Q: The target is an excisionase family DNA-binding protein from Microbacterium: MGSAVLAKGTVVVSETIRARAIEVMEEAGDERMLDLFLGTPTGRAVPLSAELAQFIDHILRRVAQGGTVSVVSLPEILTTTAAADLLGVSRPTLMKLIRDGVLKAEKVGTHHRLRQADVEALRVERENERHSTFEKLRSLDDQLGL

The starting design is a 66-residue minibinder: SGKIIRLVPVPRNGRTYYLPVTEEMLDDPGDRGLIRYVLRKLAEAPDAVFERALREYSRIFLSLYQ

This is the structural model for those sequences.
Amino acid sequence: MGSAVLAKGTVVVSETIRARAIEVMEEAGDERMLDLFLGTPTGRAVPLSAELAQFIDHILRRVAQGGTVSVVSLPEILTTTAAADLLGVSRPTLMKLIRDGVLKAEKVGTHHRLRQADVEALRVERENERHSTFEKLRSLDDQLGL
Amino acid sequence: SGKIIRLVPVPRNGRTYYLPVTEEMLDDPGDRGLIRYVLRKLAEAPDAVFERALREYSRIFLSLYQ
Repeated sequence: MGSAVLAKGTVVVSETIRARAIEVMEEAGDERMLDLFLGTPTGRAVPLSAELAQFIDHILRRVAQGGTVSVVSLPEILTTTAAADLLGVSRPTLMKLIRDGVLKAEKVGTHHRLRQADVEALRVERENERHSTFEKLRSLDDQLGL
Repeated sequence: SGKIIRLVPVPRNGRTYYLPVTEEMLDDPGDRGLIRYVLRKLAEAPDAVFERALREYSRIFLSLYQ
């Protein structure tokens, strides 16, 4: 592996692991991996659920692209700090999202509590919109010969 | 929709053009990546297509949060 596990489960991907991920993605082309199995020491193959297979496929693609990968297990109820970290935004920006009603939060005493599911849903929606926008920019580049 | 528009300067050939972005884009690290991408493409654009490229990128950015 050659990777180190950091606080909150962050793993730094070694060059060897990246090279192997690239090989798999080149073999797969544009196809998504739907059937994944884990081999045991006794030669048995354990099938992964579709959700785990998609999760692993997503990780492998990000690793092959050369990005940093962070995998964390978060509680169902988050503080504003944890929610901001999950979204990749500053805490003031998170508070703006709450104020504007984009993100639901319950105030308990002096602290806000957010459901992980709500924060994760927003994260995915924003990632999808950013990807869609990038594809529009790429299409425009092609039209303009850039 | 109440969006606040900010103007990012794009110097070119002794003039300054402006790329409009929403305040929401500037507040999001991922969307700042999109802005950097567009600024790089504009810097690389030939003079013949620069103003059209700026106009079309501007249209895309202004449509994102409507």

How does it sit on the target?

A: All structures and binding outcomes here are computed, not measured. The binder's second and third helices lay Leu34, Tyr37, Val38, Tyr57, Ile60 and Phe61 against a target helix bearing Phe134, Leu137 and Leu140. Both tyrosines hydrogen-bond to target Asp141, while binder Asp28 and Asp31 pair with target arginines. Throughout, residues numbered up to 66 are the binder's, and higher ones are the target's.

Q: The first round is G2R, at a loop glycine with no steady target contact. How would it change the interaction?

A: It likely wouldn't. The arginine finds no lasting partner either, so the starting design stays.

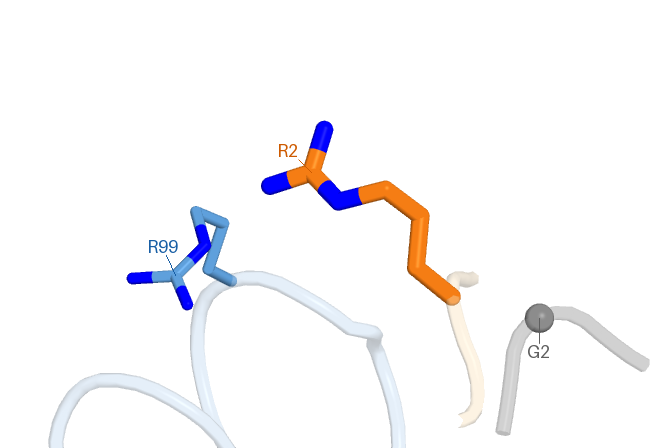
G2R near target Arg99, with the old binder overlaid on the new pose; old side chains are gray, new ones orange and target residues blue. Throughout, dashed lines are the polar contacts of just the one model drawn; the description keeps to bonds found in a majority of the models.

Q: Ser1 also lacks a steady contact. Would S1R disrupt binding?

A: No, predicted binding looks undisturbed. Arg1 stays unengaged, and a new salt bridge from Glu24 to target Lys96 brings no clear gain. The mutation isn't kept.

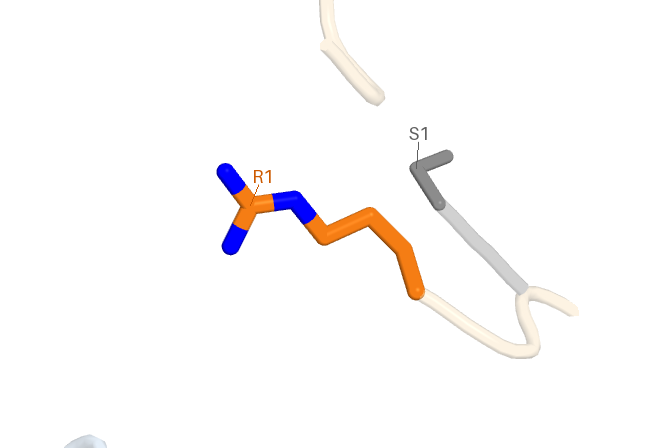
S1R, with no target residue near enough to draw.

Q: Asp28 pairs with target Arg126 and Arg130, Tyr37 touches Phe134, Leu137 and Asp141, Phe61 meets Leu137, and Leu64 meets Thr133. Is weaker binding expected from D28S/Y37V/F61D/L64I?

A: Yes, far weaker binding is predicted, and the variant can't be placed reliably. Lost salt bridges and a charge beside Leu137 are plausible causes.

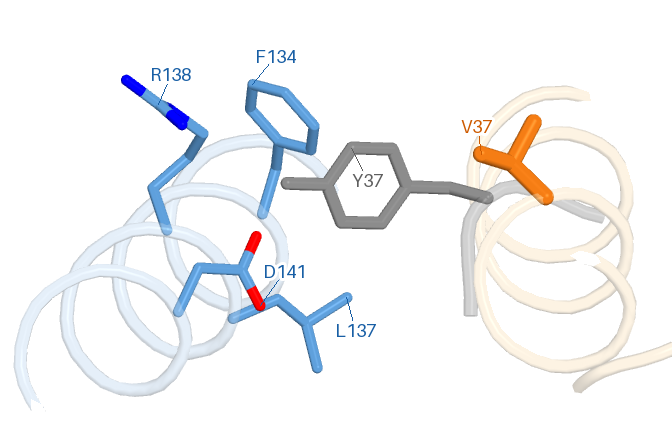
Y37V, overlaid on the earlier pose, with target Phe134, Leu137 and Asp141.

Q: E24D/Y37I/V49A/Y57I replaces both tyrosines that bond to Asp141, plus Glu24, which grazes Lys96, and Val49, which grazes Leu144 and Leu146. Does it compromise recognition?

A: Yes, predicted recognition is badly compromised, with no dependable pose. Isoleucine can't supply the tyrosines' hydrogen bonds, which may contribute.

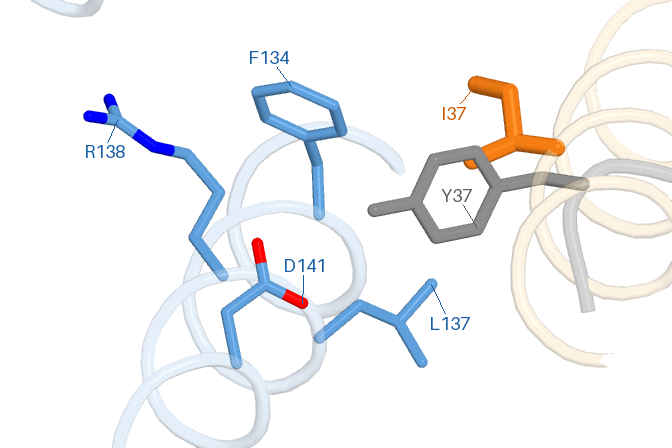
Y37I with target Phe134, Leu137 and Asp141.

Q: Asp31 pairs with Arg130, Lys41 touches Asp141 and bonds to Leu146's backbone, and Ile60 rests on Lys136, Leu137 and Leu140. Estimate whether D31P/Y37W/K41A/I60V, which also enlarges Tyr37, improves, impairs or maintains binding.

A: It likely impairs it greatly, and no clear binding mode emerges. Proline removes a salt bridge and tryptophan may crowd the interface, but the effects can't be separated.

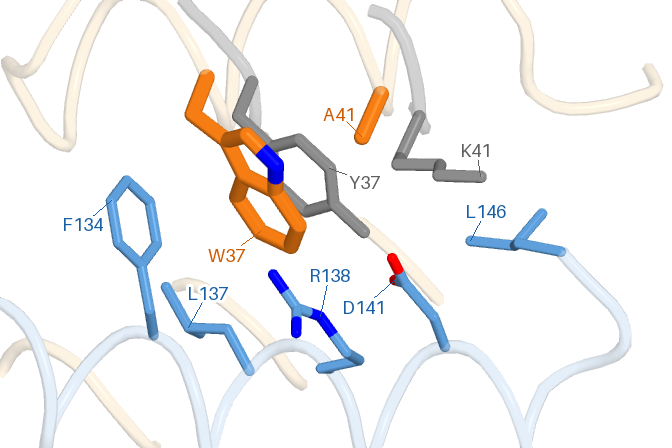
Y37W and K41A with target Phe134, Asp141 and Leu146.

Q: Leu34 nestles among Arg130, Thr133, Phe134 and Leu137, and Arg52 leans on Leu144. Should I expect L34R/K41V/R52Q/F61Y, which also alters contacts with Asp141 and Leu137, to leave binding intact?

A: Expect a large change for the worse. The pose is uncertain, but Arg34 would put a positive charge in a largely nonpolar site beside target Arg130.

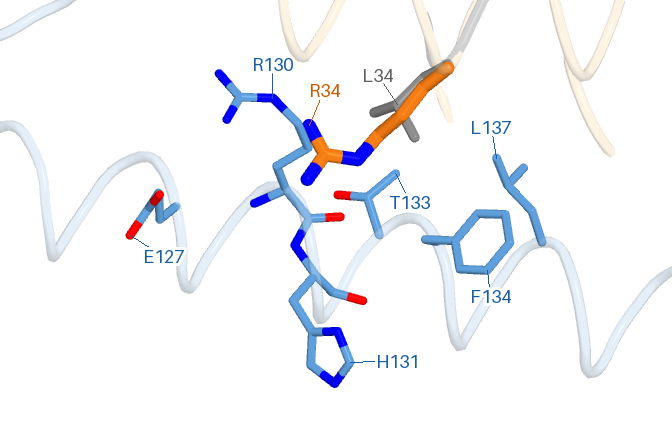
L34R, overlaid on the earlier pose, with target Arg130, Thr133, Phe134 and Leu137.

Q: Besides touching Asp141 and Leu146, Lys41 sits near the like-charged target Arg138. How would K41R alone change the interaction?

A: Predicted binding stays about level. Arginine still lies against Asp141 but loses both the Leu146 hydrogen bond and the closeness to Arg138, which may cancel out. Lys41 stays.

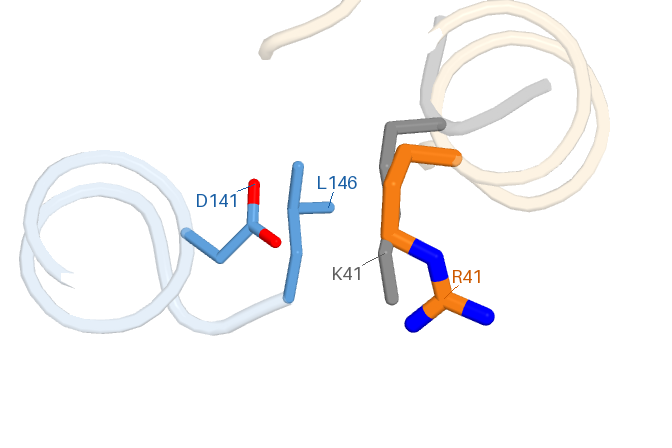
K41R with target Asp141 and Leu146.

Q: L34A/K41L/A53L/Y57W changes the nestled Leu34, two partners of Asp141, and Ala53, which brushes Leu144 and Leu146. Would it disrupt binding?

A: Yes, predicted binding is severely disrupted, leaving no trustworthy pose. Alanine may leave a hollow at 34, while tryptophan lacks Tyr57's hydroxyl.

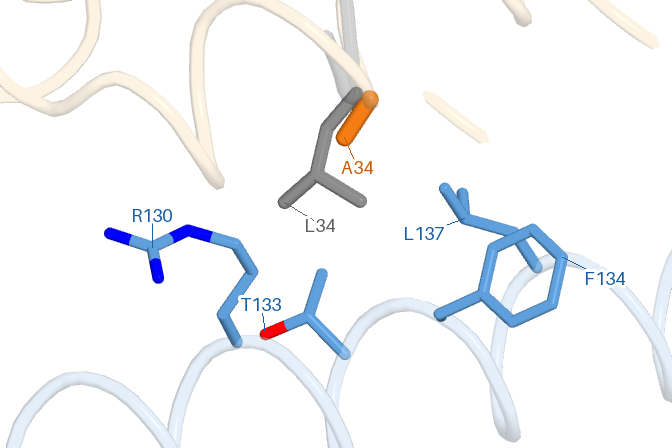
L34A, overlaid on the earlier pose, with target Arg130, Thr133, Phe134 and Leu137.

Q: Gly30's backbone bonds to Arg130, Ala53 lies near Leu144, Glu56 rests on Leu140, and Leu64 on Thr133. Is G30A/A53I/E56V/L64I predicted to bind less well?

A: Yes, much weaker binding is expected, without a settled pose. The beta-branched residues at 53 and 56 may suit the third helix poorly.

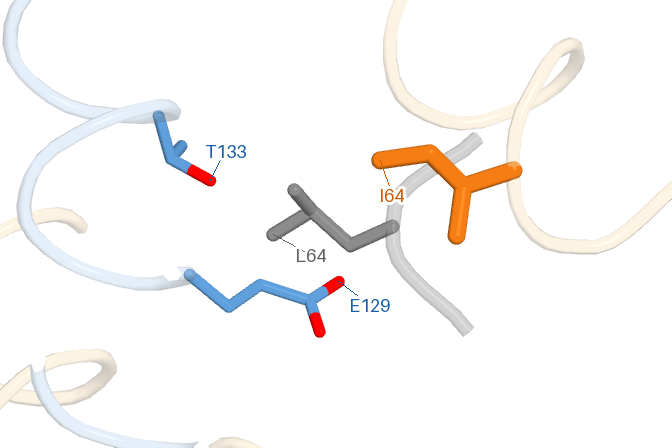
L64I, overlaid on the earlier pose, with target Glu129 and Thr133.

Q: E24N/G30L/Y37V/V49N alters the light contacts at 24 and 49, the glycine by Arg130 and the tyrosine on Phe134. Does it compromise recognition?

A: Yes, heavily, in the prediction. No reliable complex is available to inspect, though valine probably can't span the surface Tyr37 covers.

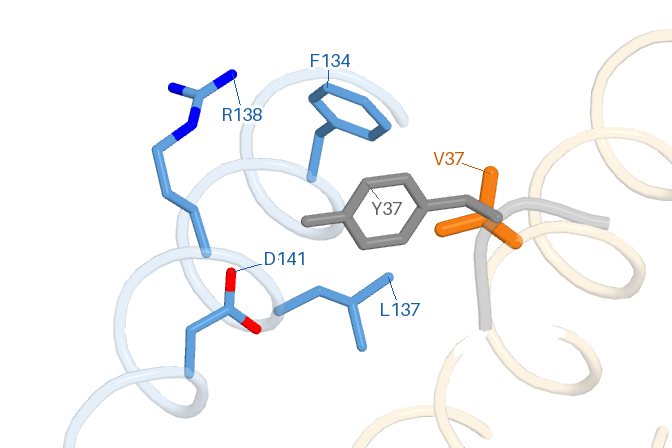
Y37V with target Phe134, Leu137 and Asp141.

Q: In E24N/Y37F/E56A/F61Y, the old residues touch Lys96, Asp141, Leu140 and Leu137, respectively. Does it improve, impair or maintain binding?

A: It likely impairs it. Phe37 covers Phe134, Leu137 and Arg138 but can't hydrogen-bond to Asp141, and Tyr61 leaves Leu137. Contacts with Leu146 also go. These losses seem to outweigh a new salt bridge from Lys41 to Asp141. The start remains the best design so far.

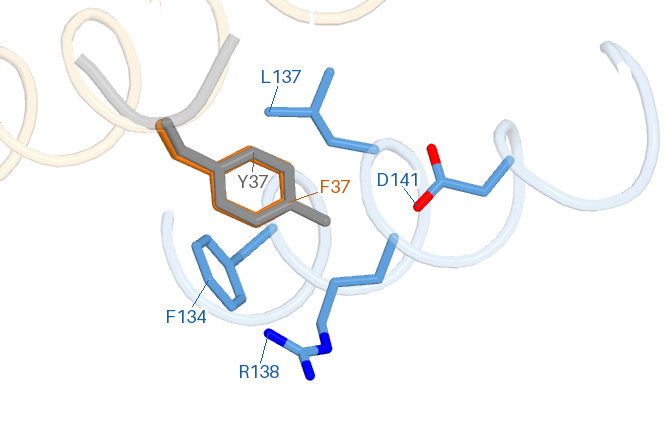
Y37F with target Phe134, Leu137, Arg138 and Asp141.

Q: R52E reverses the charge of the third-helix residue lying on Leu144. How would it change the interaction?

A: It is predicted to strengthen it, giving a new best design so far. Glu52 lies on Leu144 just as arginine does, so the contacts don't explain the gain.

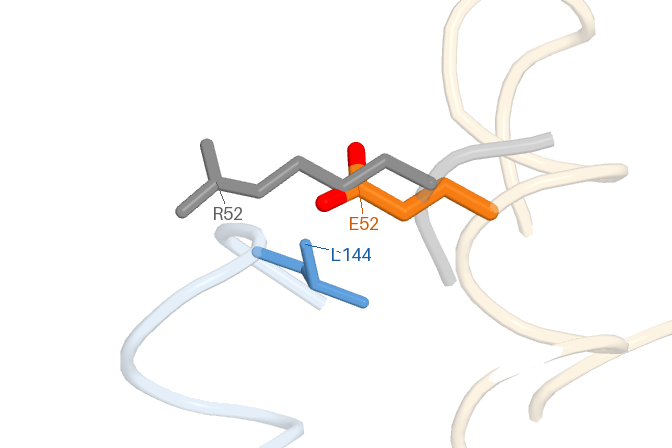
R52E with target Leu144.

Q: On that design comes S1R/P11E/P20E/P29K. Ser1 and the strand residues Pro11 and Pro20 have no steady contacts, while Pro29, in the second helix, grazes Gly88. Would it disrupt binding?

A: No, it enhances predicted binding, and all four mutations carry forward. Lys29 forms a backbone-to-backbone hydrogen bond with target Gly88, Asp28 meets Val89, and Arg1 brushes Asp100. Replacing proline frees a backbone NH, which may help engage this target loop, though P29K isn't tested alone.

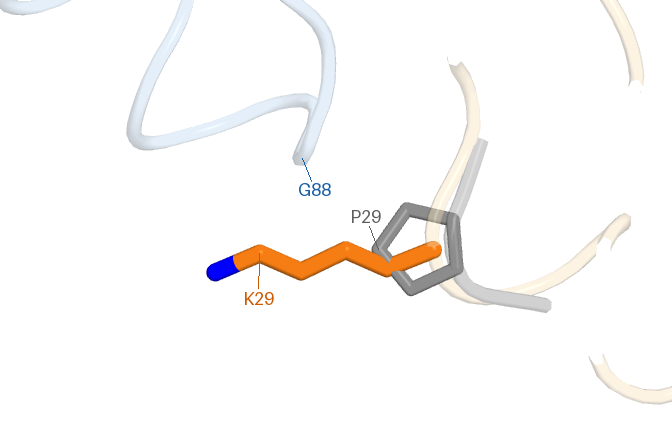
P29K with target Gly88.

Q: D28G/Y37F/V49T/Y65F changes Asp28, on Val89 and both arginines; Tyr37, bonded to Asp141; Val49, near Leu144; and Tyr65, now against Arg126 and Glu129. Is it expected to show weaker binding than the best design so far?

A: Yes, far weaker binding is predicted, with no convincing placement. Losing Asp28's charge and Tyr37's hydroxyl could loosen both ends of the contact along the target helix.

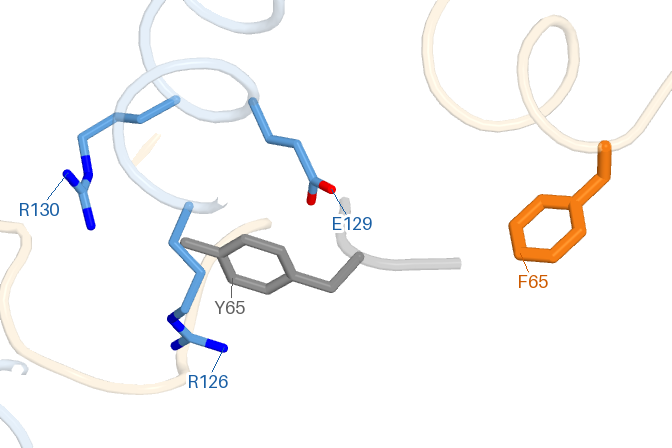
Y65F, overlaid on the earlier pose, with target Arg126, Glu129 and Arg130.

Q: Asp31 pairs with Arg130, Tyr37 bonds to Asp141, Ala53 skims Leu144 and Leu146, and Leu64 now rests on Glu129. Does D31Y/Y37V/A53P/L64A compromise recognition?

A: Yes, modelled recognition falls sharply. Tyr31 lies against Arg130 and bonds to Thr133, and Pro53 presses on both leucines. However, the salt bridge is gone, Val37 has no steady contact, and Ala64 makes only faint ones. Those losses, perhaps with helix strain from proline, probably dominate.

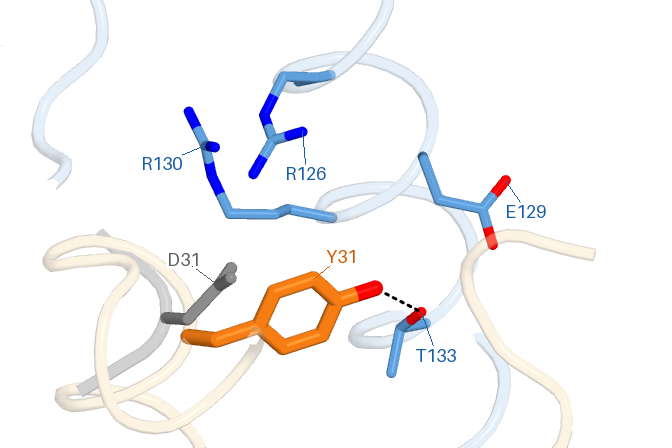
D31Y with target Arg126, Glu129, Arg130 and Thr133.

Q: Arg1 brushes Asp100, Glu24 now pairs with Arg126, Leu34 fills its niche, and Glu56 meets Leu140. Estimate whether R1S/E24K/L34A/E56D improves, impairs or maintains binding.

A: It likely impairs it greatly. Asp56 keeps Leu140, but Lys24 faces the like-charged Arg126, Ala34 reaches only Phe134, and Asp27 and Asp28 release target Ser90 and Val89. Repulsion and thinner packing probably both matter.

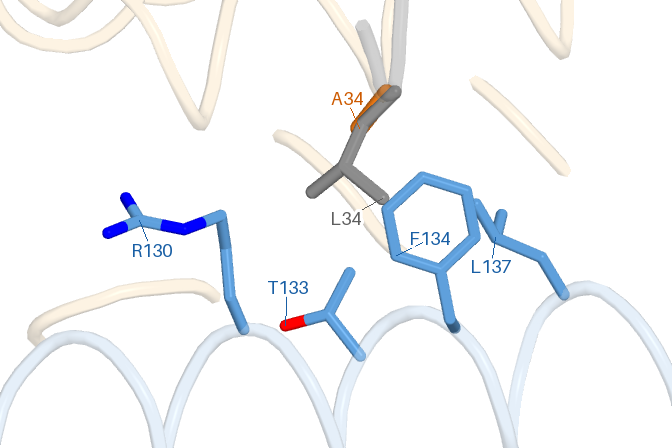
L34A with target Arg130, Thr133, Phe134 and Leu137.

Q: Val38 and Ile60 both cover Leu137, Asp31 holds Arg130, and Ala53 sits by Leu144. Should I expect D31E/V38P/A53M/I60T to leave binding intact?

A: Expect it to become much worse, with the pose unresolved. Proline may break the second helix, and threonine adds polarity to a nonpolar patch.

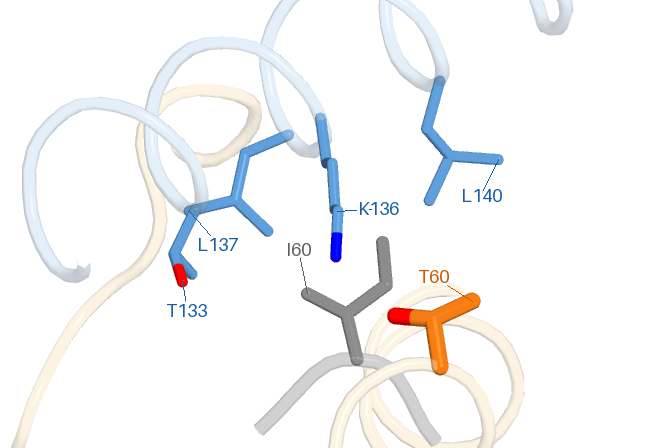
I60T, overlaid on the earlier pose, with target Lys136, Leu137 and Leu140.

Q: Gly2 and Ser63 lack steady contacts, Lys41 touches Asp141, and Tyr65 lies against Arg126 and Glu129. How would G2R/K41R/S63E/Y65H change the interaction?

A: It is predicted to strengthen it, so this becomes the best design so far. His65 keeps Arg126 and hydrogen-bonds to Glu129, Arg2's backbone bonds to Lys96, Glu63 grazes Lys136, and Arg41 stays on Asp141. G2R and K41R each look neutral on the starting design, which hints at 63 or 65 without isolating either.

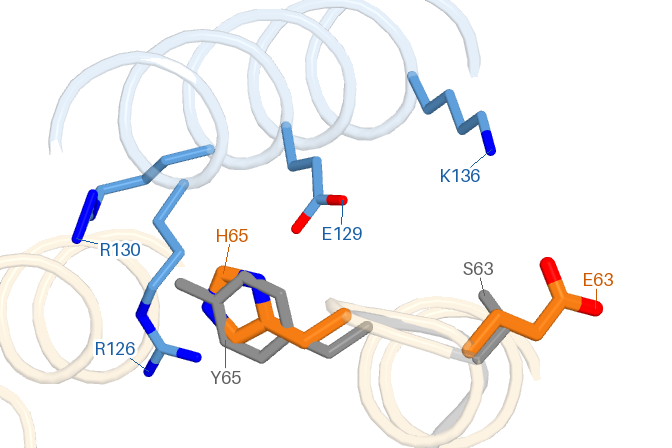
Y65H and S63E with target Arg126, Glu129 and Lys136.

Q: Glu24 pairs with Arg126, Tyr37 bonds to Asp141, Ala53 skims Leu144 and Leu146, and Glu63 grazes Lys136. Would E24D/Y37F/A53E/E63K disrupt binding?

A: Yes, predicted binding is badly disrupted. Asp24 switches to Lys96, Lys63 finds no partner, and Glu53 lies on Leu140 and Leu144 with its charge near Asp141. Neither Phe37 nor Tyr57 hydrogen-bonds to Asp141, so that acid loses two donors and gains a repelling neighbor, plausibly much of the cost.

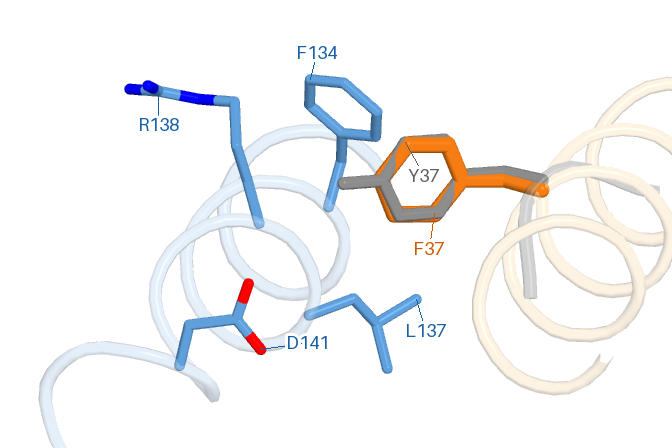
Y37F with target Phe134, Leu137, Arg138 and Asp141.

Q: Which design is best overall?

A: The one combining R52E, S1R/P11E/P20E/P29K and G2R/K41R/S63E/Y65H. It has a confidently modelled interface and is predicted to bind far better than the start: RRKIIRLVPVERNGRTYYLEVTEEMLDDKGDRGLIRYVLRRLAEAPDAVFEEALREYSRIFLELHQ

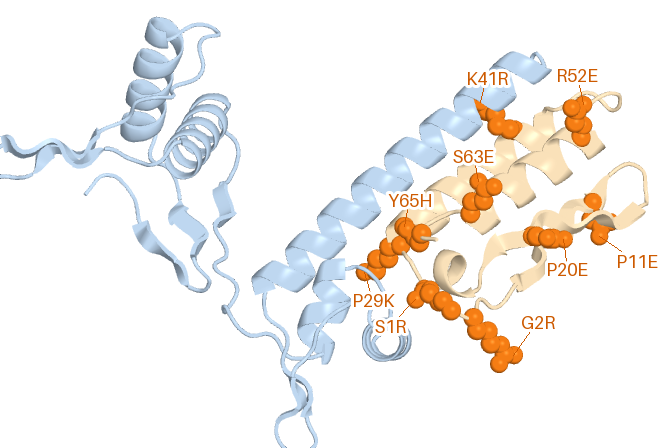
The final complex, with the target pale blue, the binder pale orange and side chains that differ from the start as orange spheres.

Q: What does this target want from a binder?

A: The predictions favor a nonpolar core of Leu34, Val38, Ile60 and Phe61 over target Phe134, Leu137 and Leu140, with tyrosines at 37 and 57 that both pack there and hydrogen-bond to Asp141. They favor acids at 24, 28 and 31 facing target Arg126 and Arg130.

Around that core, the best design bonds Lys29's backbone to Gly88, Asp27 to Ser90 and Thr93, and His65 to Glu129, while Arg1 pairs with Asp100. Glutamate is preferred to arginine at 52, for unclear reasons.

The predictions disfavor variants that shrink or charge Leu34, replace either core tyrosine, put proline into the contacting helices, or set like charges beside Arg126 or Asp141. Those warnings come from combined mutations, so each position's share remains an inference.